The target is dephospho-CoA kinase from the Parcubacteria group, possibly a single domain of it: MPKKIKDKIIIGLVGEMVSGKDTVADYLAKKYKSKTISFSQPLRDILDRLYLPQTRINMATLGTLLRAKFGQDLLAKTIIEGIKDSKNKIICLPNIRLESDMTELKKFKNFILISIETDQKIRYQRITKRLQNKDDKNKTWAQFLKDSKLATETKIKKISQKAQYSINNNTNYPDLYSQVDSIMKEILKNTKV

The starting binder is a 63-residue minibinder: MTASDRANMRLLGILNALEAAKTPEEFERVRQALQAVADDYPDNPQIQETVEFAQEINEERSQ

Computed backbone of the complex, before any changes:
Amino acid sequence: MPKKIKDKIIIGLVGEMVSGKDTVADYLAKKYKSKTISFSQPLRDILDRLYLPQTRINMATLGTLLRAKFGQDLLAKTIIEGIKDSKNKIICLPNIRLESDMTELKKFKNFILISIETDQKIRYQRITKRLQNKDDKNKTWAQFLKDSKLATETKIKKISQKAQYSINNNTNYPDLYSQVDSIMKEILKNTKV
Amino acid sequence: MTASDRANMRLLGILNALEAAKTPEEFERVRQALQAVADDYPDNPQIQETVEFAQEINEERSQ
């Protein structure tokens, strides 16, 4: 049976490391009944089916092998089919990192990109707290700044500038959720059922 | 075979070397090989992301 992607709301989240993308995705799932679909999930499913561990090397290798044979946009096209198969009206893609991630999705008027912005200093504080279990191998501020200038982070910033909506995650969960609710009210008003 | 296909084939070989690396010299060779792919395909975002991901793994394993 053909699937009607045009009847869905597809929300892409873009943001730098530790910006709170997963927090927003979880909130959308709980309050708005969104289905979270990840670009990496097909690779994880294949590794599971083959009884292979989901190591980062296995993920990179499998993705590279499949793209070498079936094309750079393979996983993006797979996500389109997964959206069609879902019963959920709202779909959340929580980890937009590349323009190529969006190539097929941008063809749909019901694709909405939301950027999640968090100050560099706050992201540094959050990532260092995550690494507290590692003895003295904490990332210094200088190393964090160097990493944030890597080509991947520059690409994320460029993609964030193309977002239709922006969320600031510098304070607390109630403020973050209030911004999500405001955006969702507008999206649902503009996207007739 | 496209340029992207050739880049991905190079990356597969490097990922095998990354998994096998044990000595500082081997980790450095992997780092250089990954950087060469990134330098050869500067306008391919998927190749750049794969290289950066692999470089992170290599750096962590070298420590």
């Amino acid at each position: 049976m053909p699937k009607k992607i045009k009847d869905k709301i597809i929300i892409g989240l873009v943001g730098e490391m530790v910006s709170g993308k997963d927090t927003v995705a979880d909130y959308l799932a709980k309050k708005y009944k969104s289905k979270t679909i990840s670009f990496s999930q097909p690779l994880r499913d294949i590794l599971d089916r083959l009884y292979l561990p989901q190591t980062r090397i296995n993920m990179a290798t499998l993705g590279t092998l499949l793209r070498a044979k079936f094309g750079q946009d393979l996983l993006a096209k797979t996500i389109i089919e997964g959206i069609k198969d879902s019963k959920n009206k709202i779909i959340c893609l929580p980890n937009i990192r590349l323009e190529s991630d969006m190539t097929e999705l941008k063809k749909f008027k019901n694709f909405i990109l939301i950027s999640i912005e968090t100050d560099q200093k706050i992201r540094y504080q959050r990532i260092t707290k995550r690494l507290q279990n590692k003895d003295d191998k904490n990332k210094t501020w200088a190393q964090f700044l160097k990493d944030s200038k890597l080509a991947t982070e520059t690409k994320i910033k460029k993609i964030s500038q193309k977002a239709q909506y922006s969320i600031n995650n510098n304070t607390n969960y109630p403020d973050l959720y209030s911004q999500v609710d405001s955006i969702m009210k507008e999206i649902l008003k503009n996207t007739k059922v | 075979m496209t340029a992207s296909d050739r880049a991905n084939m190079r990356l597969l070989g490097i990922l095998n070397a990354l998994e096998a690396a044990k000595t500082p010299e081997e980790f450095e060779r992997v780092r250089q090989a990954l950087q060469a792919v990134a330098d050869d395909y500067p306008d391919n975002p998927q190749i750049q992301e794969t290289v950066e991901f692999a470089q992170e793994i290599n750096e962590e394993r070298s420590q």

The site includes a helical stretch of the target where Ile57, Ala60, Thr61, Thr64, Leu65 and Ala68 offer a packing surface alongside the charged Arg56 and Arg67. Loops contribute Gln72, Arg97 and Leu98, while Ser100, Thr152 and Lys155 lie in other helices. The binder faces this site with its helices 1 and 3.

All structures and binding outcomes here are computed, with none measured. Each mutant is built on and compared with the reference, the best design so far, which is initially the starting binder.

How does E49D change affinity for the target? In binder helix 3, Glu49 forms a salt bridge with target Arg97 and rests against target Leu98.

Prediction: It probably raises it, and E49D enters the reference. Asp49 keeps the negative charge on a shorter side chain and still meets Leu98. This model shows no salt bridge, so the contacts do not explain the gain.

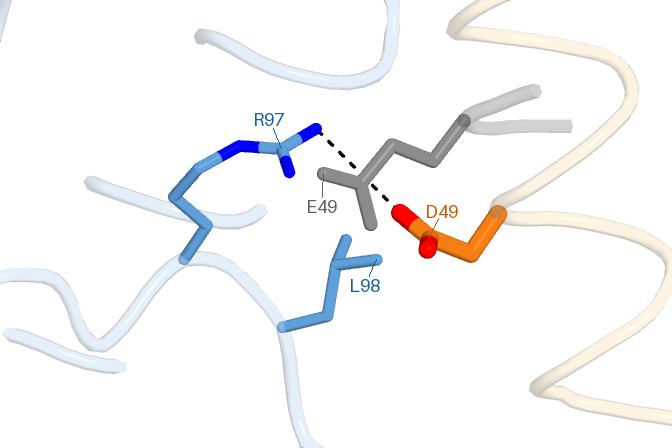
E49D is shown with target Arg97 and Leu98, with the old side chain gray, the new one orange and target residues blue. Each close-up shows one of several predicted models, with close polar atoms joined by dashes; the text counts only contacts that most of the models share.

Does L15H make a better or a worse binder? Leu15, in binder helix 1, lies against target Ala60 and Thr61.

Prediction: A worse binder, so Leu15 stays. The histidine touches target Ala60 and Thr64. Its polar ring probably suits this patch of methyl groups less well than an aliphatic chain does.

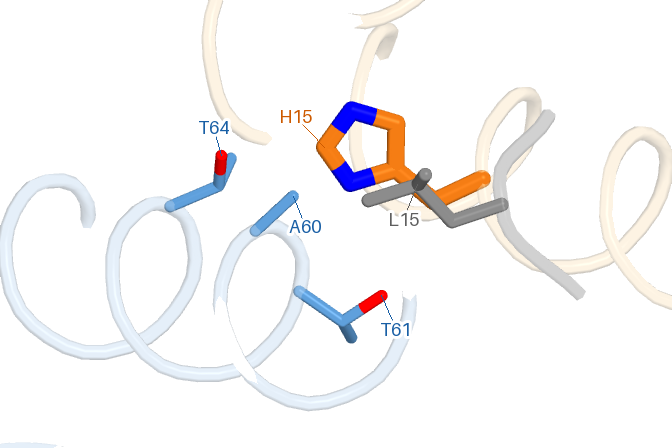
L15H is shown with target Ala60, Thr61 and Thr64.

Would N8W make the binder hold the target any differently? Asn8, in binder helix 1, contacts target Thr64 and Ala68.

Prediction: Yes, more strongly, and N8W is carried forward. Trp8 spreads across target Thr64, Arg67, Ala68 and Gln72, and hydrogen bonds to Gln72. The large ring likely helps by burying more surface while still offering a hydrogen bond donor. Nearby, binder Met9 gains target Ala68, binder Leu15 shifts from target Thr61 to Thr64, and binder Leu12 loses Thr64.

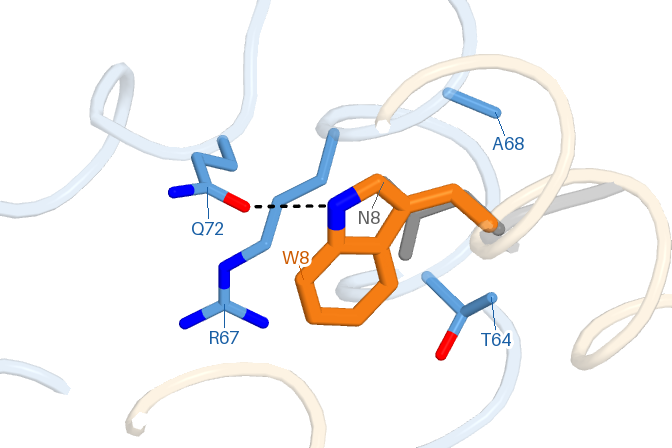
N8W is shown with target Thr64, Arg67, Ala68 and Gln72.

What happens to binding with D49M/I57E, both in helix 3? In the current reference model, binder Asp49 forms a salt bridge with target Arg97 and touches Leu98, while binder Ile57 leans on target Arg56.

Prediction: Binding decreases sharply, and neither edit is kept. Met49 touches target Leu98 and Thr152 but cannot pair with Arg97. Glu57 gains a salt bridge to target Arg56, while binder Glu56 loses its own, and binder Glu52 loses one to target Lys155. Removing the charge at 49 and crowding acids around Arg56 are both plausible causes, which this mutant cannot separate.

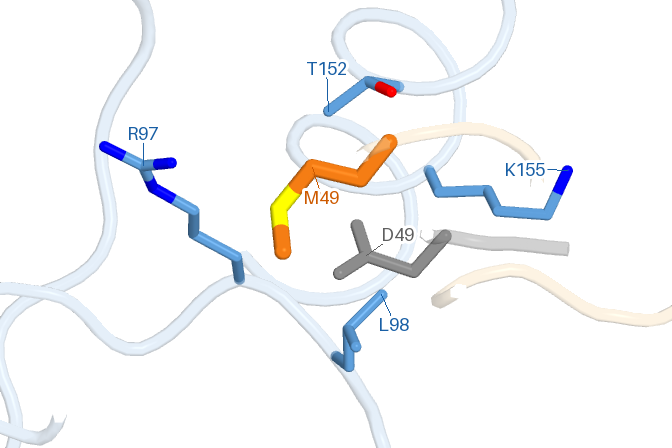
D49M is shown with target Arg97, Leu98, Thr152 and Lys155.

How does E19L affect affinity? Glu19, in binder helix 1, sits against target Ile57.

Prediction: It probably lowers it greatly, so Glu19 stays. The mutant cannot be placed reliably on the target, leaving its contacts unknown. Leucine might seem a natural partner for isoleucine, but this position may need a charged or polar group.

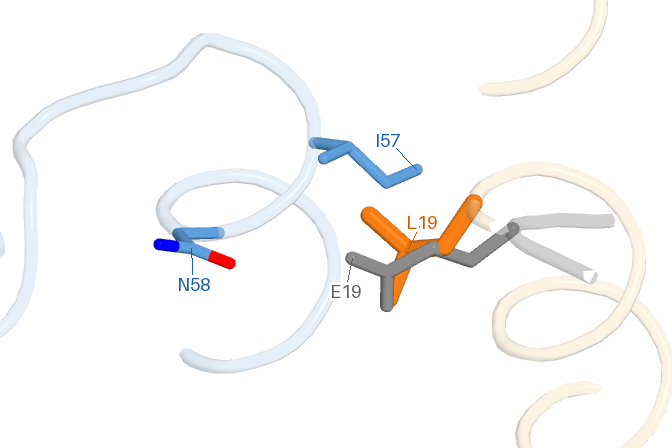
E19L is shown with target Ile57 and Asn58.

Is the binder better or worse with T50Q? Thr50, in binder helix 3, only grazes target Thr64 and Arg67.

Prediction: Better, and T50Q joins the reference. Gln50 hydrogen bonds to target Thr64, Arg67 and the backbone of Ala60. The longer side chain seems to deliver its amide to partners that threonine can hardly reach. Binder Glu52 also gains a hydrogen bond to target Thr152.

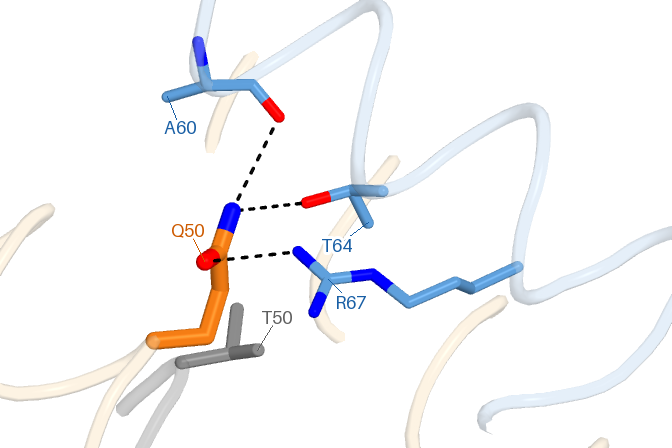
T50Q is shown with target Ala60, Thr64 and Arg67.

Would D5Q/P45E bind any differently from the reference? Asp5 in binder helix 1 has only marginal contact with target Ala68, as does Pro45 in helix 3 with target Leu98.

Prediction: Yes, more strongly, and both edits are kept. Gln5 merely brushes target Ala68 and Lys69. Glu45 lies against target Leu98, Glu99 and Lys155, forms a salt bridge with Lys155, and hydrogen bonds to the Ser100 side chain and the backbone of Glu99 and Ser100. These contacts suggest a well-placed carboxylate, though neither edit is tested alone. Target Arg67 also switches its hydrogen bond from binder Gln50 to binder Gln46.

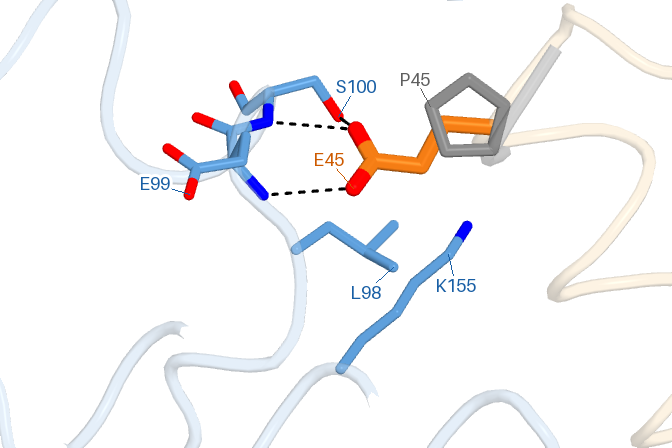
P45E is shown with target Leu98, Glu99, Ser100 and Lys155.

What happens to binding if D49T is introduced? Binder Asp49 now pairs with target Arg97, touches Leu98 and hydrogen bonds to Thr152.

Prediction: Binding decreases, so Asp49 stays. Thr49 scarcely reaches those partners, and binder Gln50 loses its hydrogen bonds to target Ala60 and Thr64. Together with the glutamate and methionine variants, this suggests that position 49 favors a side chain that is both short and acidic.

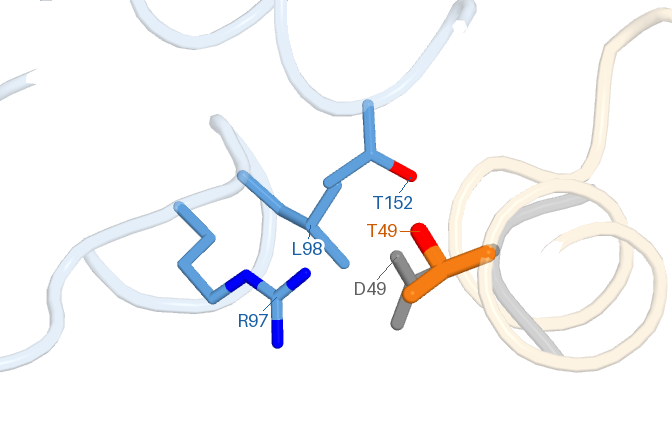
D49T is shown with target Arg97, Leu98 and Thr152.

How does S4T/Q46G change affinity? Ser4 in binder helix 1 hydrogen bonds to target Gln72. Gln46 in binder helix 3 rests on that same residue and hydrogen bonds to its backbone and to target Arg67.

Prediction: It probably leaves it unchanged, and the reference stands. Thr4 touches Gln72 without the hydrogen bond, and Gly46 only skims target Leu98. The lost bonds may be worth little over bonds to water, unless the two edits offset each other.

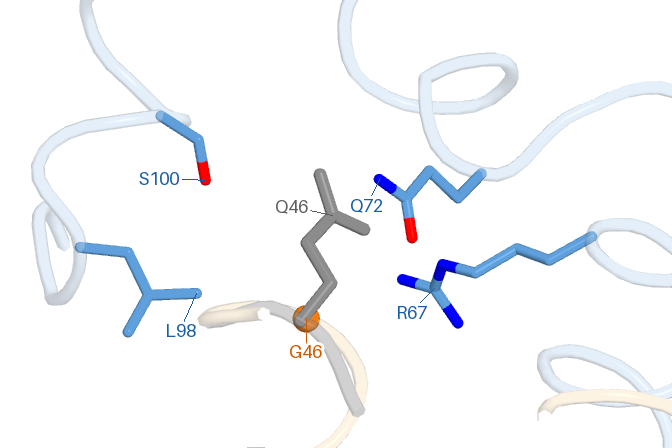
Q46G is shown with target Arg67, Gln72, Leu98 and Ser100.

Does N44L give a better or a worse binder? Asn44, in the binder loop before helix 3, hydrogen bonds to target Gln72.

Prediction: A worse binder, so Asn44 stays. The leucine side chain cannot hydrogen bond and hardly meets Gln72. Binder Trp8 also loses its bond to Gln72, binder Glu45 its salt bridge to target Lys155, and binder Gln50 its bond to target Ala60. The asparagine may therefore help to position the surrounding interface.

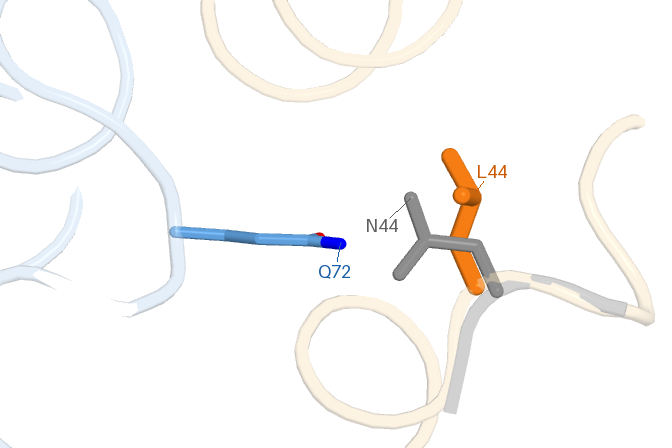
N44L is shown with target Gln72.

Would I57Y alter how tightly the binder holds? Binder Ile57, in helix 3, rests against target Arg56.

Prediction: No, essentially not, and the edit is left out. Tyr57 reaches both Arg56 and Ile57 of the target, but the salt bridges from binder Glu45 and Glu56 disappear. The extra packing may balance those losses.

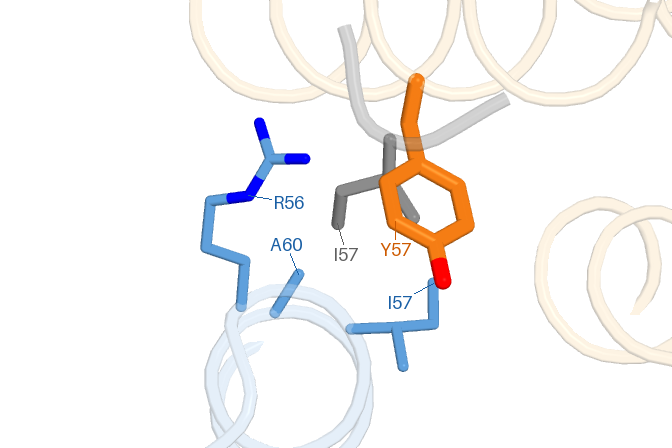
I57Y is shown with target Arg56, Ile57 and Ala60.

What does E52L do to binding? Glu52, in binder helix 3, contacts target Leu150 and hydrogen bonds to the Thr152 side chain and the backbone of Ala151 and Thr152.

Prediction: Binding stays put, as does the reference. Leu52 only grazes target Ser148 and Thr152, and binder Asp49 loses its bond to Thr152. The glutamate's hydrogen bonds may do little more than repay the cost of stripping water from its charge.

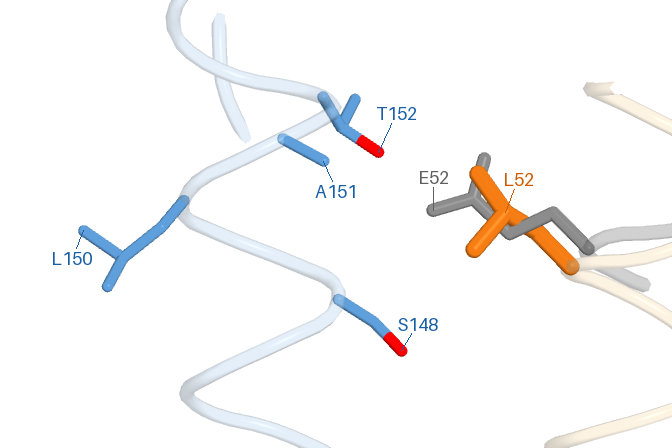
E52L is shown with target Ser148, Leu150, Ala151 and Thr152.

How does affinity respond to E52M/F53W? Binder Glu52 engages target Leu150, Ala151 and Thr152, while its helix 3 neighbor Phe53 lies on target Arg56 and Ala60.

Prediction: It probably stays the same, and neither edit is kept. Met52 touches target Thr152, and Trp53 meets target Met59 and Ala60. Since position 52 also accepts leucine, the simplest reading is that the larger ring fits without adding much.

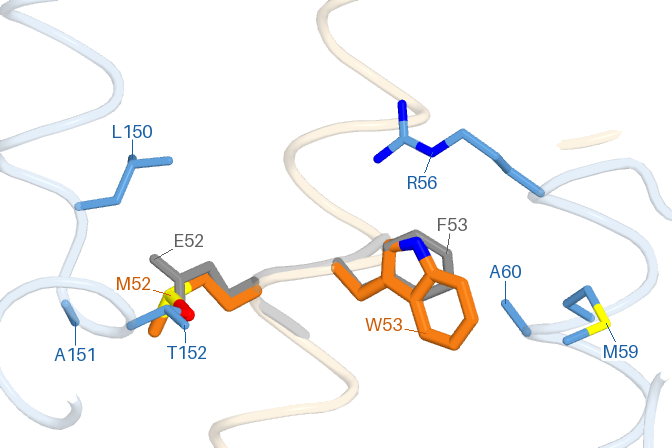
E52M/F53W is shown with target Arg56, Met59, Ala60, Leu150, Ala151 and Thr152.

Does E56W improve or worsen the binder? Glu56, in binder helix 3, forms a salt bridge with target Arg56.

Prediction: Neither; it remains comparable, and Glu56 stays. Trp56 lies against the arginine, so packing may substitute for the charge pair. Binder Gln46 also trades its hydrogen bond to target Arg67 for one to Ser100.

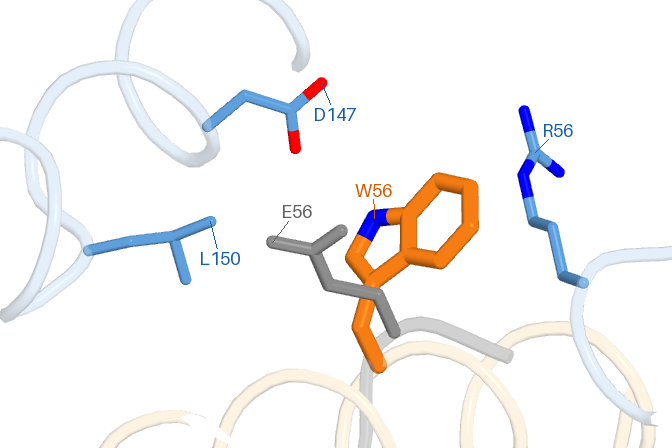
E56W is shown with target Arg56, Asp147 and Leu150.

Would Q48W make any difference to binding? Gln48, in binder helix 3, has no consistent contact with the target.

Prediction: No, essentially none, and the reference is unchanged. Trp48 just brushes target Lys155, which loses its contact with binder Glu45. The ring probably finds too little surface here to bury.

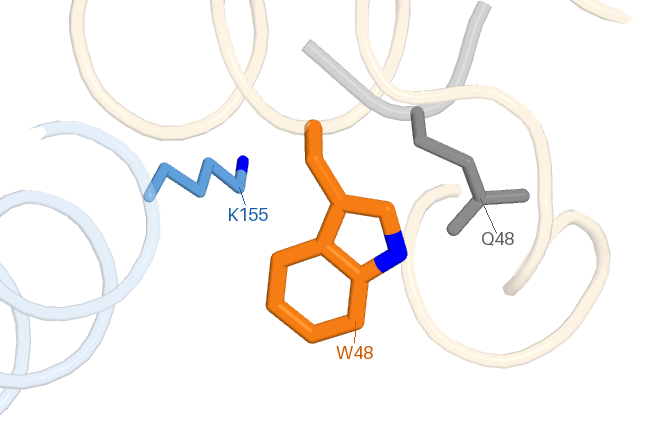
Q48W is shown with target Lys155.

What happens to binding with L15M? In helix 1 of the reference, Leu15 sits against target Ala60 and Thr64.

Prediction: Binding holds steady, and Leu15 is retained. Met15 keeps only Ala60, while binder Leu18 and Ile57 both gain contact with target Ile57. Set beside the histidine mutant, this suggests that nonpolar character matters more here than exact shape.

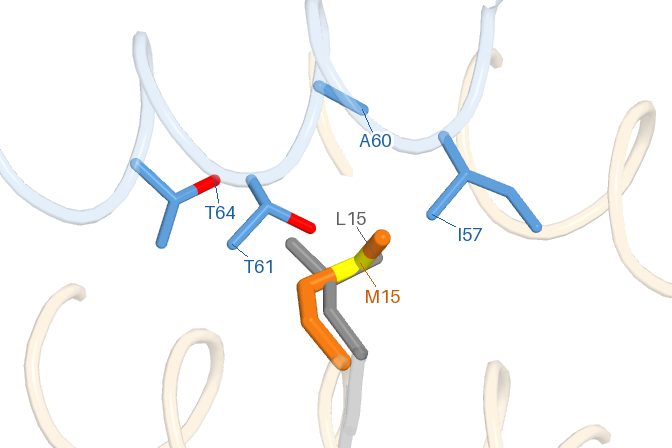
L15M is shown with target Ile57, Ala60, Thr61 and Thr64.

How does F53M change affinity? The ring of binder Phe53, in helix 3, rests on target Arg56 and Ala60.

Prediction: It probably leaves it about the same, so Phe53 stays. Met53 makes only faint contact with those residues, suggesting that the ring is dispensable. As in several other comparable mutants, binder Glu45 loses its salt bridge to target Lys155.

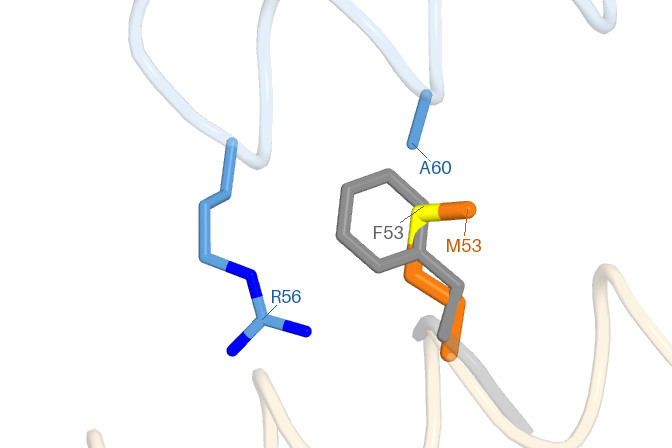
F53M is shown with target Arg56 and Ala60.

The best design overall carries D5Q/N8W/P45E/E49D/T50Q. It ranks far above the start in the predictions, and its interface is modelled with confidence.

Its sequence is: MTASQRAWMRLLGILNALEAAKTPEEFERVRQALQAVADDYPDNEQIQDQVEFAQEINEERSQ

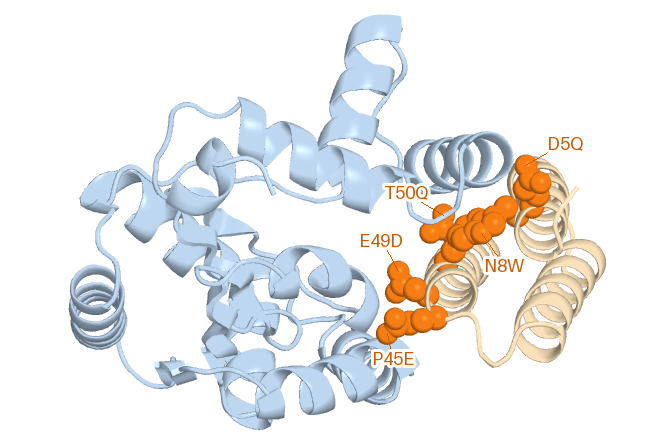
The final complex is shown with the target pale blue, the binder pale orange and the side chains that differ from the start as orange spheres.

On binder helix 1, the predictions favor tryptophan at 8, covering target Thr64, Arg67, Ala68 and Gln72, and a nonpolar leucine or methionine at 15, against target Ala60. They also favor keeping Glu19 beside target Ile57, and the loop residue Asn44 bonded to target Gln72.

On helix 3, they favor polar side chains of suitable reach: a short acid at 49 near target Arg97 and Leu98, and glutamine at 50 for target Ala60 and Thr64. Glutamate at 45, bonded to target Glu99 and Ser100, is favored in combination with glutamine at 5, although its salt bridge to target Lys155 appears expendable.

Binder positions 4, 46, 48, 52, 53 and 56 accept the substitutions tried with little predicted effect, as does 57 with tyrosine, so added bulk alone is not enough. The changes to avoid, according to the predictions, are histidine at 15, leucine at 19 or 44, threonine at 49, and methionine at 49 combined with glutamate at 57.